# Mutating an antibody against a SnoaL-like protein

The target is a bacterial SnoaL-like domain-containing protein: MLTQEAIKELAIDWYKKLDVHVPMVEVLPLLADAELEMVFPEATVYGYAGFEGWFQRVIRIFFDEVHTVKSVESEISGDKATVKVVVQWEASVWNAPEPFSKRIKCDAFQTWEVKLNDAGKVIISKYIVDGLEYHEGSATL

The starting antibody Fv, numbered sequentially along each chain, is: VH: EVQLQESGAELMKPGASVKISCKATGYSITSRYMEWIKQRPGHSLEWIGEIDPGNGRTYYNEKVKGKVTFTADASSNTAYMQLSSLTSEDSAVYYCARGRYYSGYWGQGTTLTVSS VL: DIELTQSPATLSVTPGDSVSLSCRASQSVLISLHWYQQKSHESPRLLIKYASESMSGIPSRFSGSGSGTDFTLSINSVETEDFGVYFCQQPDSFLKTFGGGTKLDIK

Modelled complex:
Amino acid sequence: MLTQEAIKELAIDWYKKLDVHVPMVEVLPLLADAELEMVFPEATVYGYAGFEGWFQRVIRIFFDEVHTVKSVESEISGDKATVKVVVQWEASVWNAPEPFSKRIKCDAFQTWEVKLNDAGKVIISKYIVDGLEYHEGSATL
Amino acid sequence: EVQLQESGAELMKPGASVKISCKATGYSITSRYMEWIKQRPGHSLEWIGEIDPGNGRTYYNEKVKGKVTFTADASSNTAYMQLSSLTSEDSAVYYCARGRYYSGYWGQGTTLTVSS
Amino acid sequence: DIELTQSPATLSVTPGDSVSLSCRASQSVLISLHWYQQKSHESPRLLIKYASESMSGIPSRFSGSGSGTDFTLSINSVETEDFGVYFCQQPDSFLKTFGGGTKLDIK
């Protein structure tokens, strides 16, 4: 059954997996495939194939990632929900041949759609990064 | 400098309607949500709801549904809250505040007195 | 609805004392808990956002902590300008709520 707590657990699990750059096989169970739409600041991607392209680029660019989940708010209607997420994202990036890496620290504001799959697990079917607010002193994308 | 200036105190009779304004300076109101908060004397703060002035969408505390209407006018950079069918329970200070998740900027408050 | 219960309702202290104000949520809000100060005849002022992030210009004697359901606002060495009412607020679940407030009074 879709609950506020299950959606919060999904959000926490999702960002933990992103932080440690887990293999694709560990993250795909959290996502829909055919109906998956993800809207990032730089691109919109669809399905597992689209997500894989985005994920492989992200894990090559950013390191020492830390996501801190600040807010997960959801409006549940049956086995679907609209979710508002606020997450603090920290990451380092190195632009060769610069002598030092740069640190990004921002709040990301996101809208998700989630649903129960056939196995009764909560999965993300829509993932929209609505905007970023950079903290003072942060590098920017 | 971001500043929110509310309209002046109102003395109203039961059954009337009132429209409180909140004029923003230092930013465009279409770039941020506007919150409305009620505070009765000696009581805590009560969230009334919010408006996204960029698209006009409104969200109301269910307890005030049908009593309150939010609007915004981008050309005057002003948000409005209209209260209808006033009762003595509507006597309070009403604040506008900028922000969706937390409110870093507040108006000075508009005191509404409804007396029979 | 998420209810926020603040305690104590009133706290009488002498300037220089250190105090802790409690806010308890009826269900987990993760770290989505904000603290406001309201002095007599003034609008609320945001002190701490997301449990522990101090707003710009807030004296370092104010700090926040907690997660889930239990949150604390600490004031180390209370000053005379700190007296007033402190509210916690949560923005979760599409219905924002405030706690009942803790009045910090001079002893």

All structures here, and all judgments of whether binding rises, falls or holds, are computed rather than measured.

## 1. Light-chain E53Q/F94W

For the light-chain E53Q/F94W variant, the predicted strength of binding shrinks sharply. In the starting design, Glu53 in CDR-L2 forms a salt bridge with target Lys70, while Phe94 in CDR-L3 lies against target Glu73, Ser74 and Glu75. Glutamine removes the charge and tryptophan adds bulk. Either could hurt, but the variant cannot be placed reliably on the target, so its contacts are unknown.

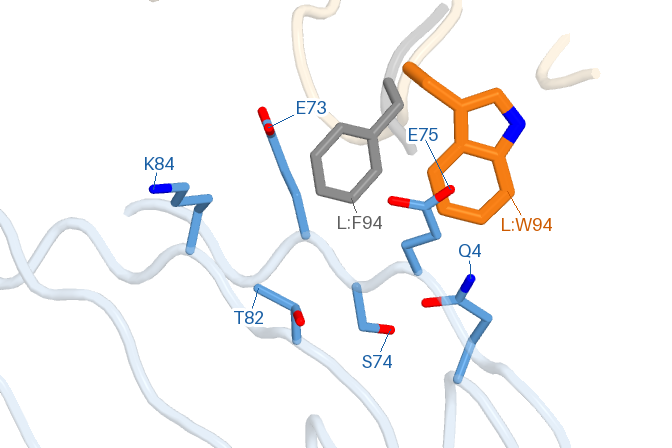
Light-chain F94W laid onto the earlier pose near target Glu73, Ser74 and Glu75, with the old side chain gray, the new one orange and target residues blue. Here and below, any dashes link polar atoms that lie close in one sampled model; a bond that most other predictions lack is treated as absent in the text.

## 2. Light-chain Y50V/D92Y

The short version for light-chain Y50V/D92Y: likely much worse binding. Tyr50 in CDR-L2 rests against target Lys70, and Asp92 in CDR-L3 pairs with target Lys8. No dependable pose emerges. Valine has less reach than tyrosine, and Tyr92 cannot form a salt bridge, so both contacts are plausibly compromised.

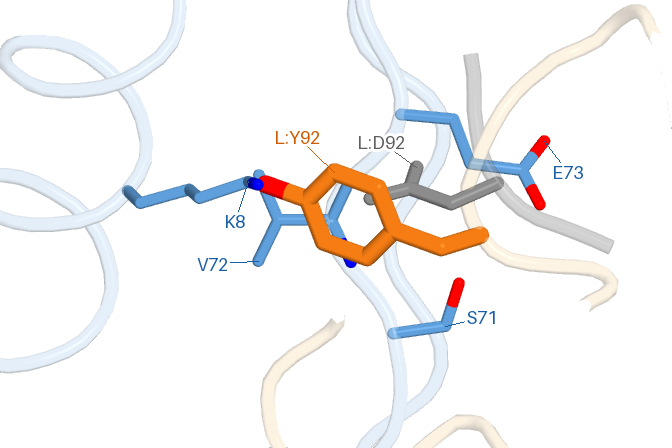
Light-chain D92Y laid onto the earlier pose near target Lys8 and Glu73.

## 3. Heavy-chain R100L, light-chain D92T

Heavy-chain R100L with light-chain D92T makes predicted binding far weaker. Both original residues sit near like charges: Arg100 in CDR-H3 by target Lys84, and Asp92 by target Glu73. Neutralizing them looks attractive, but it also gives up the bridge from Asp92 to target Lys8. That may be the greater cost, though the pose is too uncertain to tell.

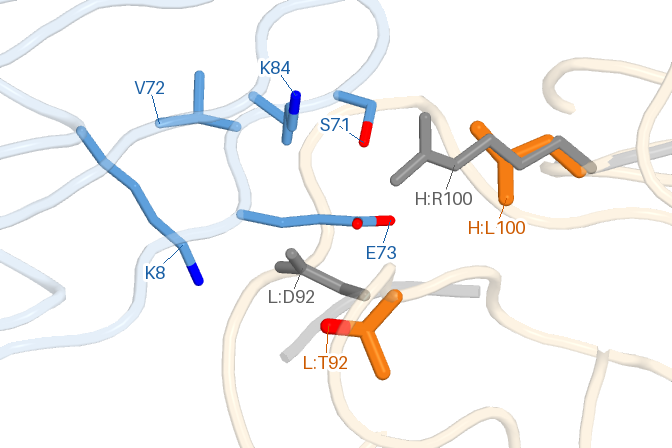
Light-chain D92T and heavy-chain R100L laid onto the earlier pose near target Lys8, Glu73 and Lys84.

## 4. Heavy-chain Y102R, light-chain Y50I

For heavy-chain Y102R with light-chain Y50I, predicted binding drops steeply. Tyr102 in CDR-H3 only grazes target Glu133. Arginine could in principle pair with that acid, but no trustworthy pose supports the idea. Replacing Tyr50 again removes the ring against target Lys70, a possible cause shared with variant 2.

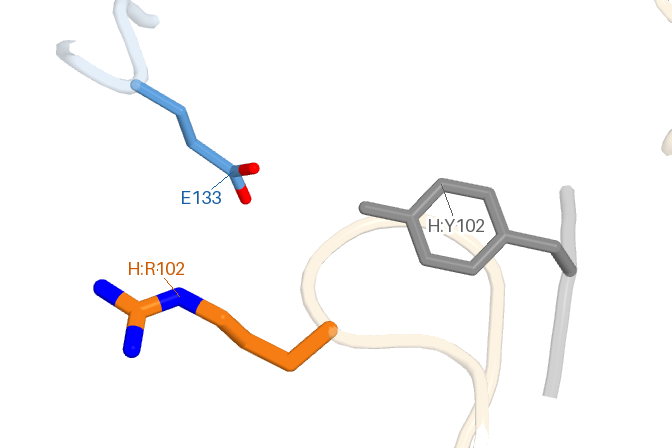
Heavy-chain Y102R laid onto the earlier pose near target Glu133.

## 5. Light-chain L30F

The short version for light-chain L30F: likely worse binding. Leu30 in CDR-L1 contacts target Val72. Phenylalanine keeps the hydrophobic character but is larger and more rigid, and the resulting pose is too uncertain to explain the decline. The starting design remains the running best.

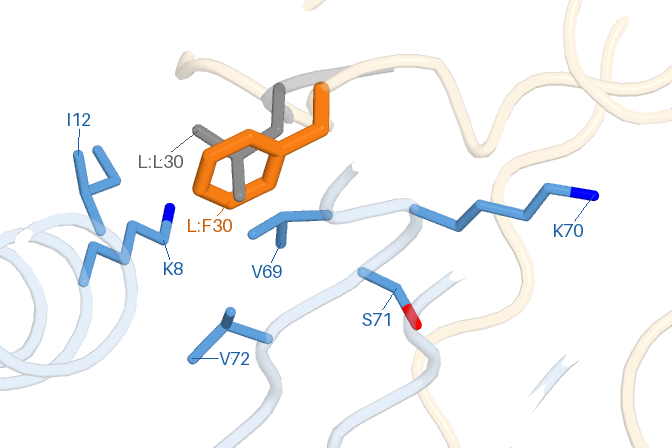
Light-chain L30F with target Lys8, Ile12 and Val69 through Val72.

## 6. Light-chain E53L/D92H

Light-chain E53L/D92H makes modelled binding much weaker. It removes the acids that pair with target Lys70 and Lys8, and the antibody finds no convincing placement. Every variant lacking either acid has fared badly, which suggests that these lysines want negative partners, although neither acid has been changed alone.

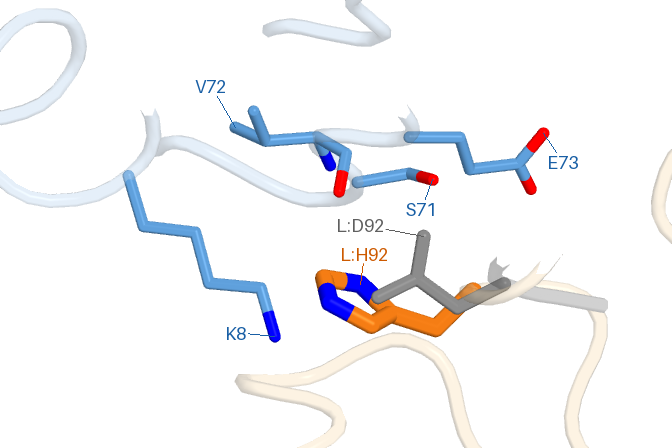
Light-chain D92H laid onto the earlier pose near target Lys8 and Glu73.

## 7. Light-chain S28N/S32R

For the light-chain S28N/S32R variant, the expected strength of binding shrinks greatly. Both serines are in CDR-L1. The backbone of Ser28 hydrogen-bonds to target Lys8, while Ser32 bonds to the backbone of target Lys70 and nestles against Ser71. Arginine may be too large for so close an approach, but without a reliable pose the two mutations cannot be disentangled.

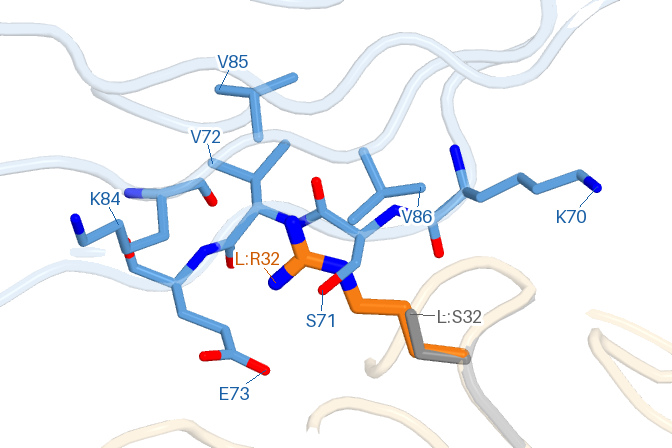
Light-chain S32R laid onto the earlier pose near target Lys70, Ser71 and Val86.

## 8. Light-chain L30F/P91R

The short version for light-chain L30F/P91R: likely far better binding. Where Leu30 met only target Val72, Phe30 spans helix residues Lys8 and Ile12 and strand residues Val69, Ser71 and Val72. In CDR-L3, Arg91 merely brushes target Glu73, as the proline did, but the contacts around it change. Light-chain Asp92 gains a hydrogen bond to the Val72 backbone and loses its unfavorable proximity to Glu73. Light-chain Lys96 now bridges to Glu73, while Phe94 loosens its hold on Glu73 and Ser74.

Since L30F alone was a setback, P91R makes the difference in this background, perhaps by reshaping CDR-L3 so that the ring can settle in. Both mutations enter the running best.

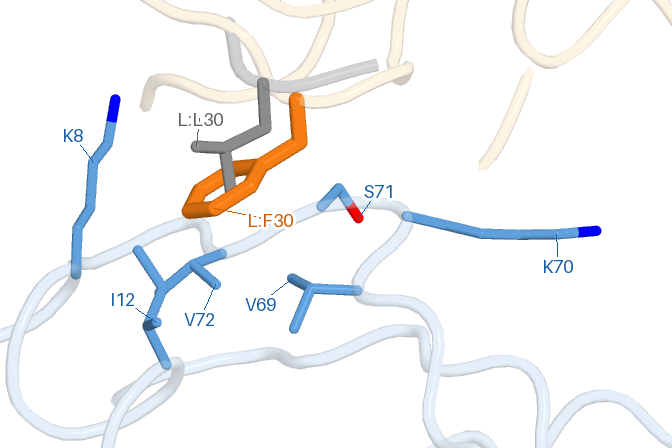
Light-chain L30F with target Lys8, Ile12 and Val69 through Val72.

## 9. Heavy-chain Y33W, light-chain F94R

Heavy-chain Y33W with light-chain F94R makes predicted binding stronger. Phe94 was only skimming this acidic stretch of the target, whereas Arg94 lies along Glu73 and Glu75 and forms salt bridges with both. In CDR-H1, Tyr33 grazed target Lys84, and Trp33 has no consistent contact. Charge complementarity is the natural reading, though neither mutation is tested separately. Both are carried forward.

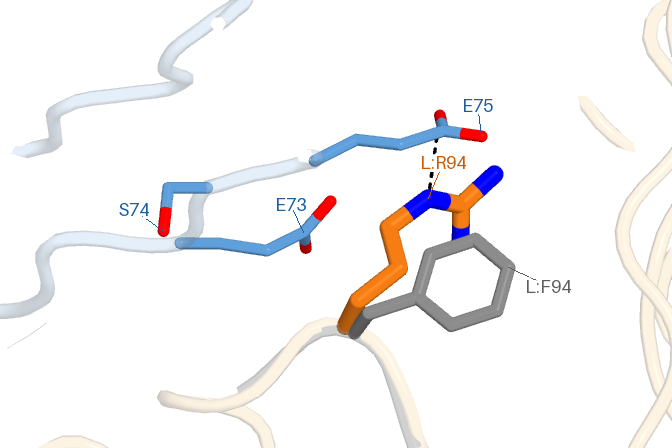
Light-chain F94R with target Glu73, Ser74 and Glu75.

## 10. Heavy-chain Y101W

For the heavy-chain Y101W variant, the computed strength of binding shrinks sharply. Tyr101 in CDR-H3 sits against target Val86 and Phe109. Tryptophan keeps those contacts and adds target Lys84, while light-chain Tyr50 now reaches Val86. The contacts do not explain the loss, a reminder that touching more of the target need not help. Tyr101 stays.

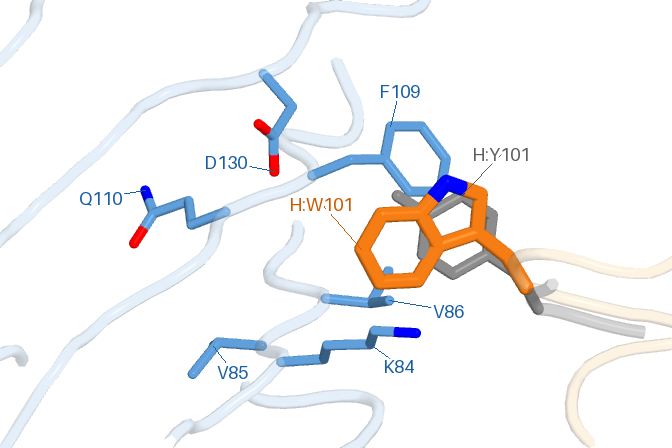
Heavy-chain Y101W with target Lys84, Val86 and Phe109.

## 11. Heavy-chain Y59R, light-chain R91G

The short version for heavy-chain Y59R with light-chain R91G: likely much worse binding. Tyr59 in CDR-H2 had no steady contact, and Arg59 gains a salt bridge to target Glu73. However, light-chain Arg94 and Lys96 lose their bridges to that same residue, Gly91 lacks arginine's faint contact with it, and light-chain Ile31 loses its backbone hydrogen bond to target Lys70. Arg59 may displace the existing partners, or glycine may loosen CDR-L3. Neither mutation is kept.

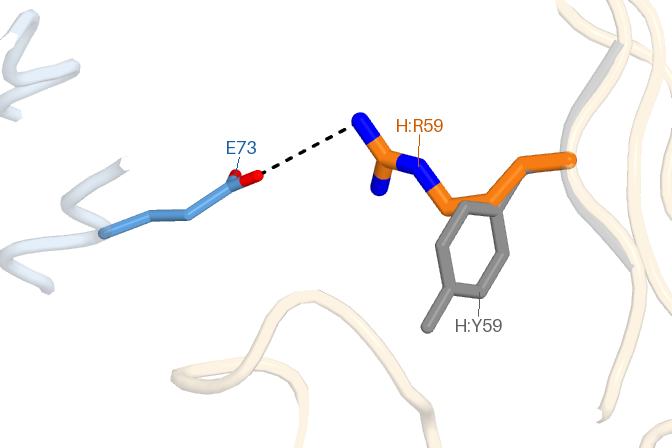
Heavy-chain Y59R near target Glu73, with the old binder laid onto the new pose.

## 12. Light-chain I31S

Light-chain I31S makes predicted binding stronger. Serine gives up isoleucine's side-chain contact with target Lys70 but keeps the backbone-to-backbone hydrogen bond. Meanwhile, light-chain Tyr50 gains contact with target Val86, and Asp92 a hydrogen bond to target Ser71. The smaller side chain may let the light chain seat more snugly against the strand. This becomes the running best.

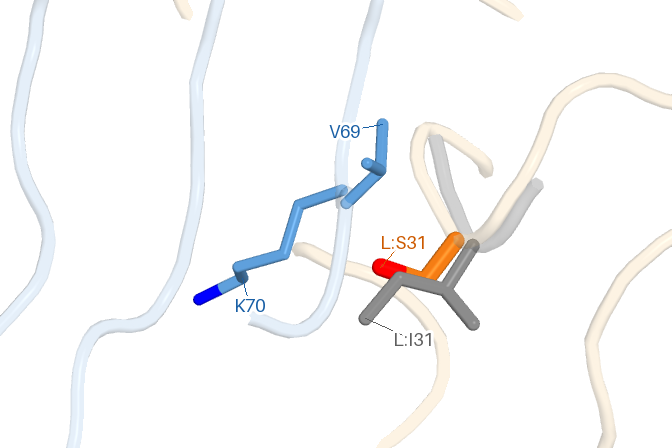
Light-chain I31S with target Val69 and Lys70.

## 13. Light-chain F30Y

For the light-chain F30Y variant, predicted binding falls a long way. Tyr30 still touches target Lys8, Val69 and Lys70 but loses Ile12, Ser71 and Val72, and light-chain Asp92 loses its bond to Ser71. The added hydroxyl probably suits this largely hydrophobic niche poorly. New salt bridges, from heavy-chain Arg100 to target Asp130 and light-chain Lys49 to target Glu133, do not compensate, and heavy-chain Glu50 now lies near the like-charged target Glu73.

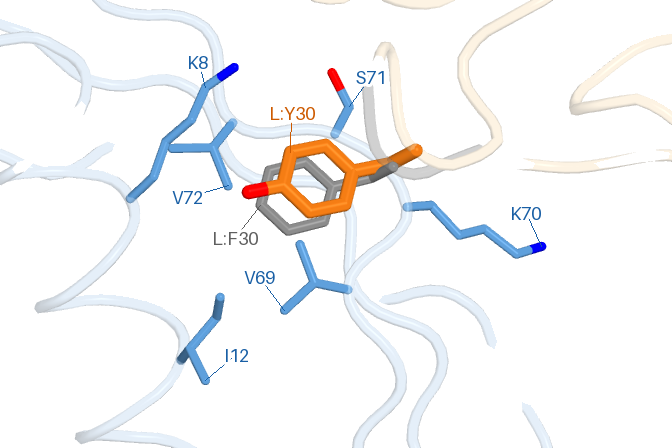
Light-chain F30Y with target Lys8, Ile12 and Val69 through Val72.

## 14. Heavy-chain R100N, light-chain L95P

The short version for heavy-chain R100N with light-chain L95P: likely far worse binding. Arg100 had only a glancing contact with target Lys84, and Asn100 gains a backbone hydrogen bond to it. Position 95 in CDR-L3 makes no steady contact as either residue. Yet light-chain Phe30 slips off target Ser71, Arg94 no longer lies against target Glu73, and heavy-chain Glu50 again approaches that acid. Proline may distort the loop, but its effect is not isolated.

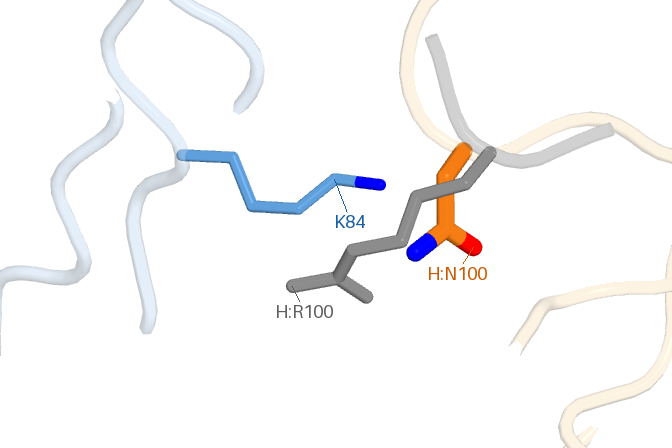
Heavy-chain R100N with target Lys84.

## What this target wants

The best design is variant 12, carrying heavy-chain Y33W and light-chain L30F/I31S/P91R/F94R. It has a confidently modelled interface and is predicted to bind far better than the start.

Its sequence is: VH: EVQLQESGAELMKPGASVKISCKATGYSITSRWMEWIKQRPGHSLEWIGEIDPGNGRTYYNEKVKGKVTFTADASSNTAYMQLSSLTSEDSAVYYCARGRYYSGYWGQGTTLTVSS VL: DIELTQSPATLSVTPGDSVSLSCRASQSVFSSLHWYQQKSHESPRLLIKYASESMSGIPSRFSGSGSGTDFTLSINSVETEDFGVYFCQQRDSRLKTFGGGTKLDIK

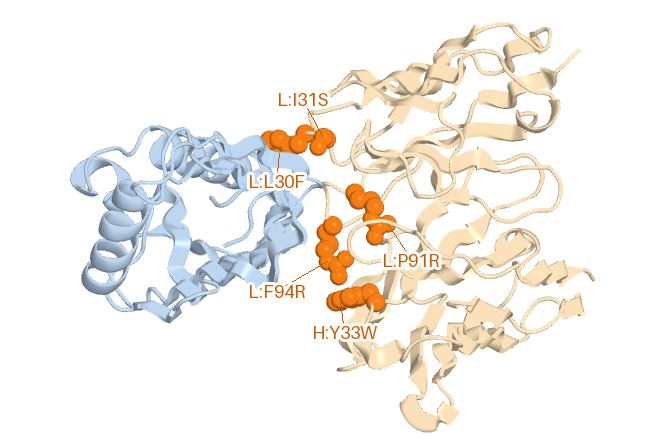
The whole final complex, with the target pale blue, the binder pale orange and side chains that differ from the start as orange spheres.

The predictions favor an interface carried mainly by the light chain, along the target strand from Val69 to Glu75. Light-chain Phe30, accompanied by Arg91, fills the niche between that strand and the helix bearing Lys8 and Ile12. Small serines at light-chain 31 and 32 go with backbone pairing to target Lys70, and the Ser28 backbone bonds to target Lys8.

The favored charges are complementary: light-chain Glu53 for target Lys70, Asp92 for Lys8, Arg94 for Glu73 and Glu75, and Lys96 for Glu73. Light-chain Tyr50 covers target Lys70 and Val86, and heavy-chain Tyr101 covers Val86 and Phe109.

The clearest things to avoid are tyrosine at light-chain 30 and tryptophan at heavy-chain 101. Paired mutations also argue, less directly, against removing light-chain Tyr50, Glu53 or Asp92, enlarging Ser32, or putting glycine at 91 or proline at 95. The predictions do not reward new salt bridges that come at the expense of the established light-chain contacts.